Engineer: The target is a plasmid stabilization protein from Burkholderiales: MITVREFAYSARFAADLKSAPADVQSAVKEALRKLQTNPLAKSLRLHPLKGMPKPAIWKIDVFANKSWQISFEIVGDRAELKRLGTHKSIDRDPR
The starting nanobody, numbered sequentially along its chain, is: QVQLQESGGGLVQPGGSLRLSCAASGRTSSDDYNSWFRQAPGKEREFVAVAIFAYRATFYADSVQGRFTVSRDDAKNTVYLQMNSLKPEDTAVYYCAIYRYKDGYPDLVYWGQGTQVTVSS

Analyst: Every structure and binding outcome here is a prediction from a modeled interface, not a measurement.

Engineer: Pick the right word for the Ala57Val mutant's predicted binding: stronger or weaker?

Analyst: Stronger. In the binder's CDR2, Ala57 rests against target Trp58, whereas valine meets target Ile74. Binder Arg56 gains contact with target Met1 and a backbone hydrogen bond to Ile2, and binder Thr58 bonds to target Thr3, although binder Phe59 and Gln65 lose contacts. Valine favors extended backbones, which may help CDR2 pair with the target's first strand. This mutant becomes the baseline.

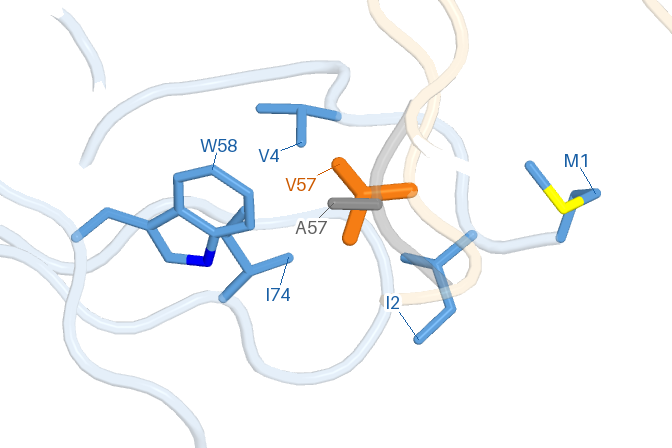
Ala57Val, with the old side chain gray, the new one orange, and target Met1, Ile2, Val4, Trp58 and Ile74 blue. In every panel, a dashed line is a polar contact in that particular model; the text goes by what most predictions agree on, which may be fewer bonds.

Engineer: Briefly: Arg56Gly and binding?

Analyst: No predicted effect, so the baseline stays. Glycine gives up the contact with target Met1 but keeps the backbone bond to Ile2, which needs no side chain. New contacts elsewhere, including a salt bridge from binder Asp107 to target Lys42, may offset the loss.

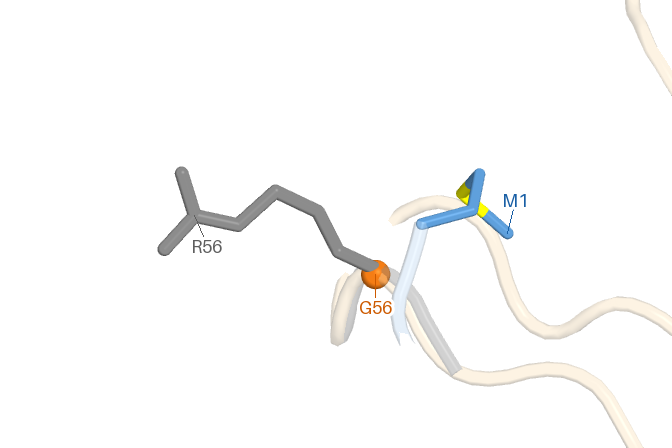
Arg56Gly beside target Met1.

Engineer: After Val57Gly/Pro106Leu, does the binder bind more or less avidly?

Analyst: Less avidly, the prediction suggests. Gly57 leaves target Ile74 and only grazes Trp58, and the neighboring hydrogen bonds to target Ile2 and Thr3 disappear. In CDR3, Leu106 trades proline's contacts with target Arg45 and Leu46 for Leu40. Flexible glycine may loosen the strand pairing, but the two effects cannot be separated.

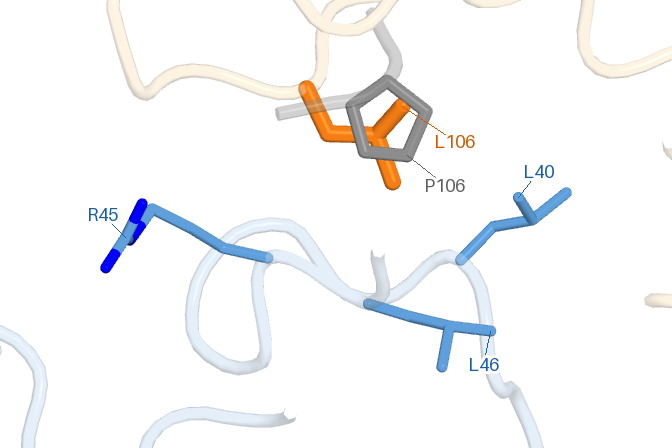
Pro106Leu with target Leu40, Arg45 and Leu46.

Engineer: Is binding stronger or weaker with Ile52Thr/Tyr55Lys?

Analyst: Predicted to be far weaker. In the baseline, both CDR2 residues lie against target Trp58, and the tyrosine also covers target Pro48 and Ala56. The mutant has no reliable modeled placement, so its contacts are unknown. A small polar residue and a charged one probably suit this nonpolar patch poorly.

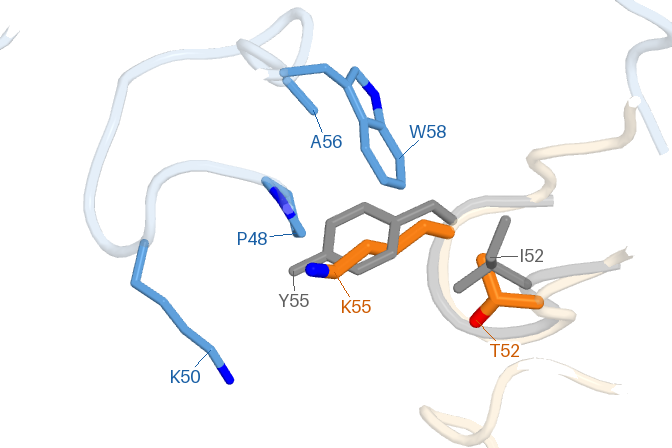
Ile52Thr/Tyr55Lys laid onto the baseline's pose, with target Pro48, Lys50, Ala56 and Trp58.

Engineer: In short, what does Phe59Thr/Gly104Tyr do to binding?

Analyst: Impairs it severely, in the prediction. Binder Phe59 normally sits on target Val4 and Pro39, while Gly104 in CDR3 just brushes target Arg45 and His47. No dependable complex emerges for the mutant. Threonine may leave a hydrophobic gap, or tyrosine may strain or crowd the loop, and either could be responsible.

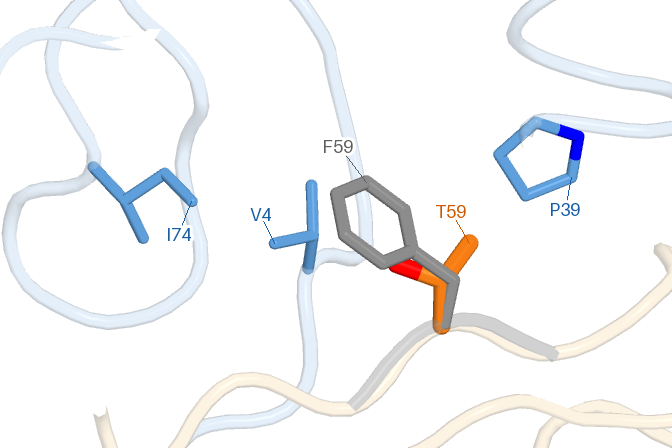
Phe59Thr superimposed on the baseline's pose, with target Val4, Pro39 and Ile74.

Engineer: With Tyr55Ile alone, does it bind more or less avidly?

Analyst: Much less avidly, as modeled. Isoleucine still touches target Pro48 and Trp58 but loses Ala56. New contacts, from binder Val57 to target Trp58 and binder Gln65 to target Arg5, do not compensate. Hydrophobicity alone seems insufficient here: a flat ring with a polar edge may fit against proline and tryptophan better than a branched chain.

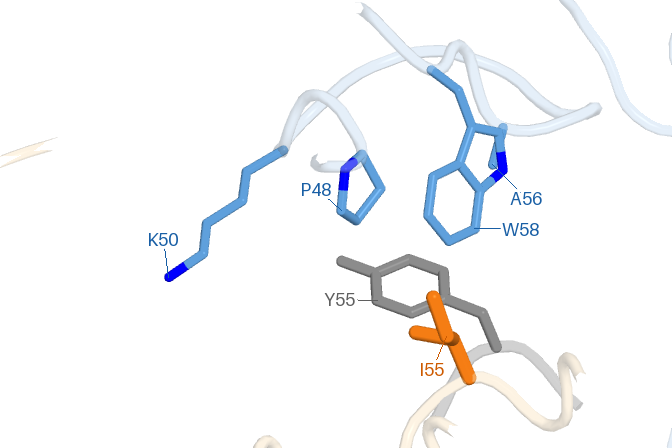
Tyr55Ile among target Pro48, Lys50, Ala56 and Trp58.

Engineer: Which word fits Tyr99Ala's predicted binding: stronger or weaker?

Analyst: Weaker. Tyr99 in CDR3 leans on target Leu40, and alanine makes no lasting contact with the target. A salt bridge appears between binder Asp107 and target Lys42, but apparently cannot make up for removing part of the hydrophobic wall around that leucine.

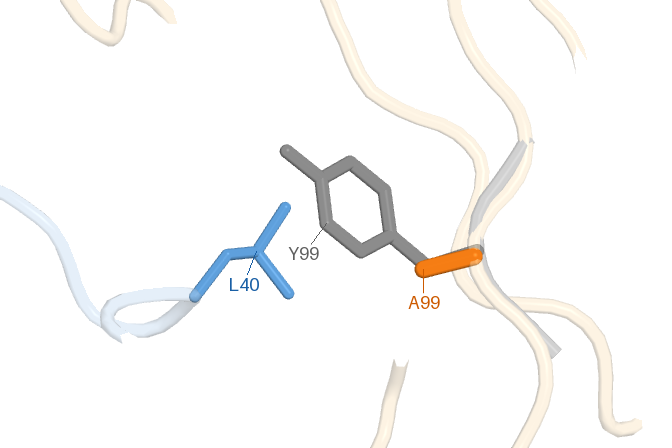
Tyr99Ala next to target Leu40.

Engineer: Briefly: Ser35Phe and binding?

Analyst: Predicted to impair it greatly. Ser35 in CDR1 lies just within reach of target Leu40, and with phenylalanine there, the binder cannot be placed with confidence. The likely reason is crowding, since a large ring could occupy the room the leucine needs.

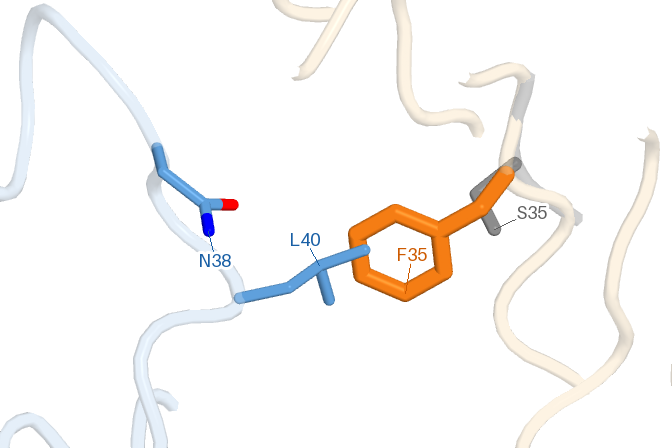
Ser35Phe laid onto the baseline's pose, near target Asn38 and Leu40.

Engineer: After Ala54Gly/Tyr101Leu, is the target bound more or less avidly?

Analyst: Apparently neither; predicted binding looks unchanged. Binder position 54 has no persistent target contact as either residue. In CDR3, Tyr101 lies against target His47, while leucine only skims His47 and Pro48. Framework Phe47 and Gln65 gain contacts with target Thr37 and Arg5, respectively, perhaps balancing that loss. Neither substitution is kept.

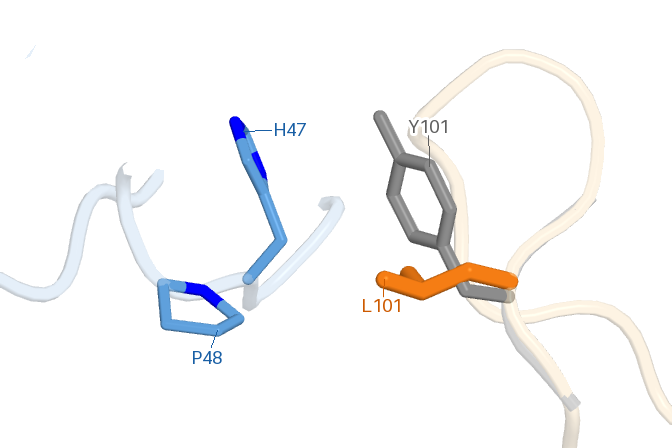
Tyr101Leu with target His47 and Pro48.

Engineer: Stronger or weaker binding for Ser35Arg?

Analyst: Far weaker, by prediction. Serine's light touch on target Leu40 gives way to a complex too uncertain to interpret. Arginine and phenylalanine differ chemically but are both large, which points to limited space. Burying a charge beside leucine could add to the cost.

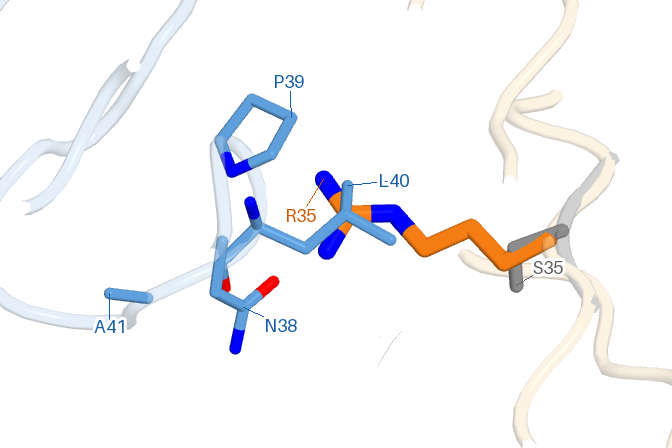
Ser35Arg overlaid on the baseline's pose, with target Asn38, Pro39, Leu40 and Ala41.

Engineer: What does Ser35Lys/Tyr101Ile do to binding?

Analyst: Impairs it sharply, as computed. The original residues meet target Leu40 and His47, respectively, but the mutant has no trustworthy arrangement to compare. Given the other large residues at binder position 35 and the tolerance of leucine at 101, lysine is the likelier cause, though this pair does not isolate it.

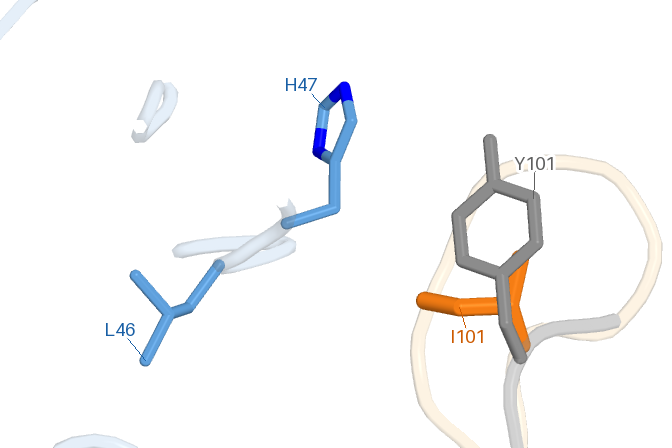
Tyr101Ile laid onto the baseline's pose, beside target Leu46 and His47.

Engineer: Does the Val57Pro mutant bind more or less avidly?

Analyst: Far less avidly, the prediction indicates. Proline contacts target Trp58 instead of Ile74. Binder Phe53 and Arg56 both lose target Met1, and the backbone bond to target Ile2 goes too. Proline restricts the backbone and lacks an amide hydrogen, so it plausibly disrupts strand pairing. A new salt bridge from binder Asp62 to target Arg5 does not rescue it.

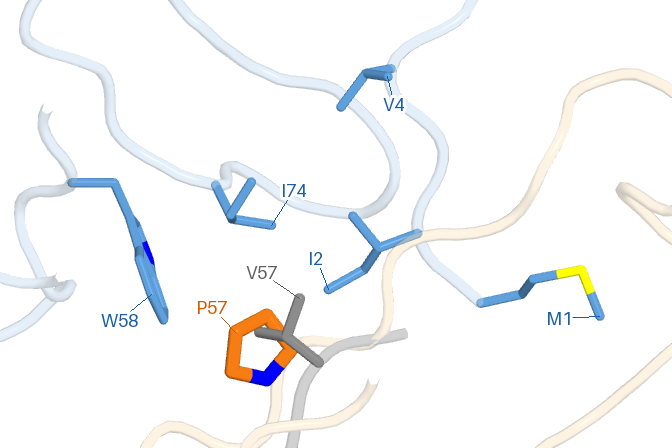
Val57Pro with target Met1, Ile2, Val4, Trp58 and Ile74.

Engineer: Pick the word for Val50Ala/Tyr55Phe's predicted binding: stronger or weaker?

Analyst: Weaker, by a wide margin. Ala50 in CDR2 still touches target Leu40, but framework Phe37 no longer does. Binder Phe55 keeps target Pro48 and Trp58 while losing Ala56. Looser packing around the leucine, removal of tyrosine's hydroxyl, or both may explain the drop.

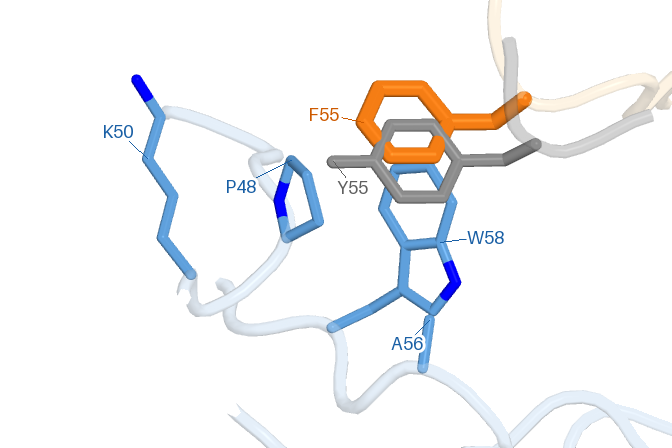
Tyr55Phe near target Pro48, Lys50, Ala56 and Trp58.

Engineer: Briefly: Tyr105Arg and binding?

Analyst: Essentially no computed effect. Tyr105 in CDR3 lies along target Lys42 and Arg45, whereas arginine keeps only a glancing contact with Arg45. That packing seems to contribute little, and even a positive charge near these basic residues is tolerated. The baseline still carries only Ala57Val.

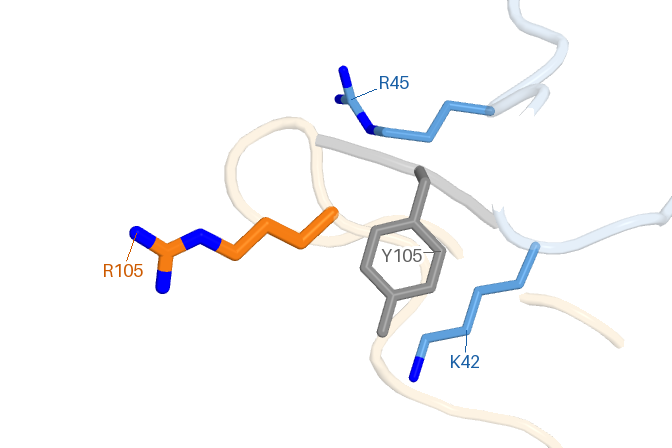
Tyr105Arg beside target Lys42 and Arg45.

Engineer: After Ile52Phe/Pro106Leu, does it bind more or less avidly?

Analyst: Less avidly, going by the prediction. Phe52 keeps target Trp58 and adds Leu46, but Leu106 loses proline's hold on target Arg45 and Leu46. Binder Tyr33 also loses its contact with target Leu40 and its hydrogen bond to the Leu46 backbone. The larger ring may displace that tyrosine, though the CDR3 change could also contribute.

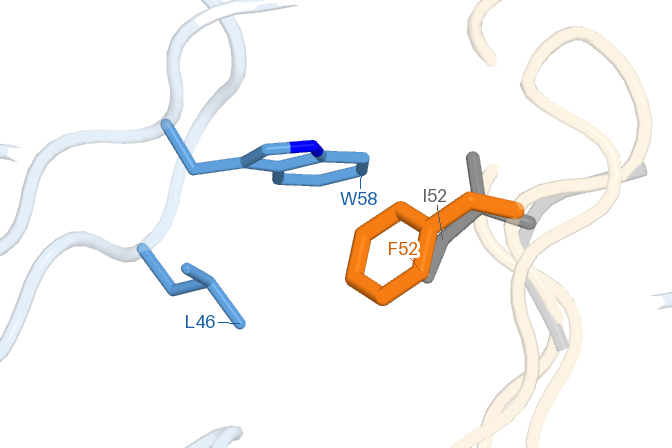
Ile52Phe with target Leu46 and Trp58.

Engineer: For Tyr55His/Tyr101Phe, is binding stronger or weaker?

Analyst: Predicted to be stronger. His55 keeps target Pro48 and Trp58 while losing Ala56, and Phe101 stays against target His47. Both preserve a flat ring, and histidine retains hydrogen-bonding capacity. The Ala56 contact thus looks dispensable, but the contacts do not explain the gain, and neither substitution can be credited alone. Both join Ala57Val in the new baseline.

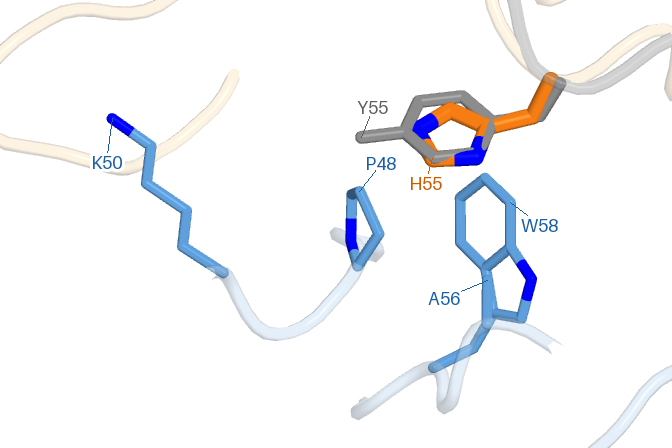
Tyr55His among target Pro48, Lys50, Ala56 and Trp58.

Engineer: In brief, how does Tyr33Phe/Pro106Leu affect binding?

Analyst: No appreciable effect is predicted. In CDR1, Phe33 lacks the hydroxyl for bonding to the target's Leu46 backbone, but keeps Leu40 and adds packing against Leu46 and Trp58. Leu106 retains target Leu46 and loses Arg45. Binder Tyr105 leaves target Arg45 and His47, while binder Gly104 gains a backbone hydrogen bond to that arginine. Gains and losses may cancel, and the baseline stands.

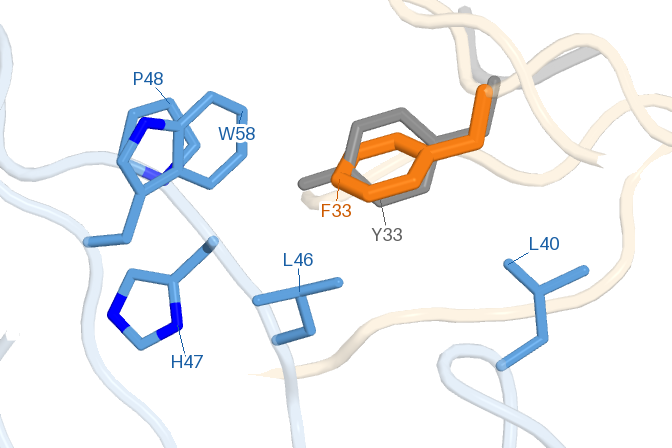
Tyr33Phe with target Leu40, Leu46, His47, Pro48 and Trp58.

Engineer: After Val50Thr/Phe101Leu, does it bind more or less avidly?

Analyst: Less avidly, as modeled. Threonine still meets target Leu40 but puts a hydroxyl where valine has a methyl. Leu101 only grazes target His47, against which phenylalanine rests, and binder Tyr105 loses target Lys66. Leucine's earlier tolerance at 101 casts suspicion on the polar threonine, but that comparison is against tyrosine, so either substitution could matter.

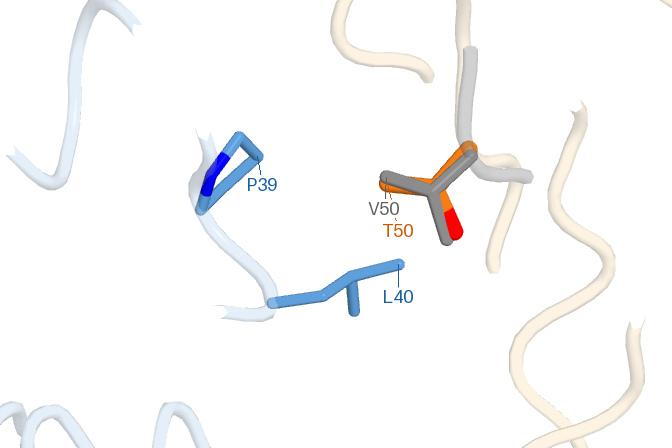
Val50Thr beside target Pro39 and Leu40.

Engineer: Which design comes out best overall?

Analyst: Tyr55His/Ala57Val/Tyr101Phe, which has a confidently modeled interface and is predicted to bind better than the start: QVQLQESGGGLVQPGGSLRLSCAASGRTSSDDYNSWFRQAPGKEREFVAVAIFAHRVTFYADSVQGRFTVSRDDAKNTVYLQMNSLKPEDTAVYYCAIYRFKDGYPDLVYWGQGTQVTVSS

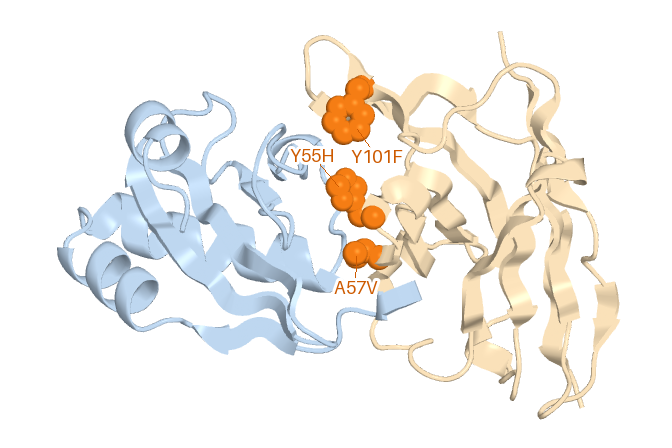
The whole final complex, with the target pale blue, the binder pale orange, and side chains that differ from the start as orange spheres.

Engineer: What does this target want from a binder?

Analyst: The predictions favor a hydrophobic enclosure for target Leu40, built from binder Tyr33, Phe37, Phe47, Val50 and Tyr99. Position 99 appears to need bulk, position 50 probably suits nonpolar valine, and position 35 is best left small.

They also favor CDR2 pairing with the target's N-terminal strand through the backbones of binder Arg56 and Thr58, with valine at 57 against target Ile74 and binder Phe59 covering target Val4 and Pro39. Target Trp58 is met by binder Ile52 and by a ring at 55, seemingly one with a polar group, as in histidine or tyrosine. Phenylalanine at 101 suits target His47, while the side chains at binder 54, 56 and 105 look more forgiving.

The predictions argue against large residues at 35, proline at 57, isoleucine at 55 and alanine at 99. Glycine at 57 and the replacements seen at 50, 52 and 59 also look unfavorable, though that evidence comes only from paired substitutions.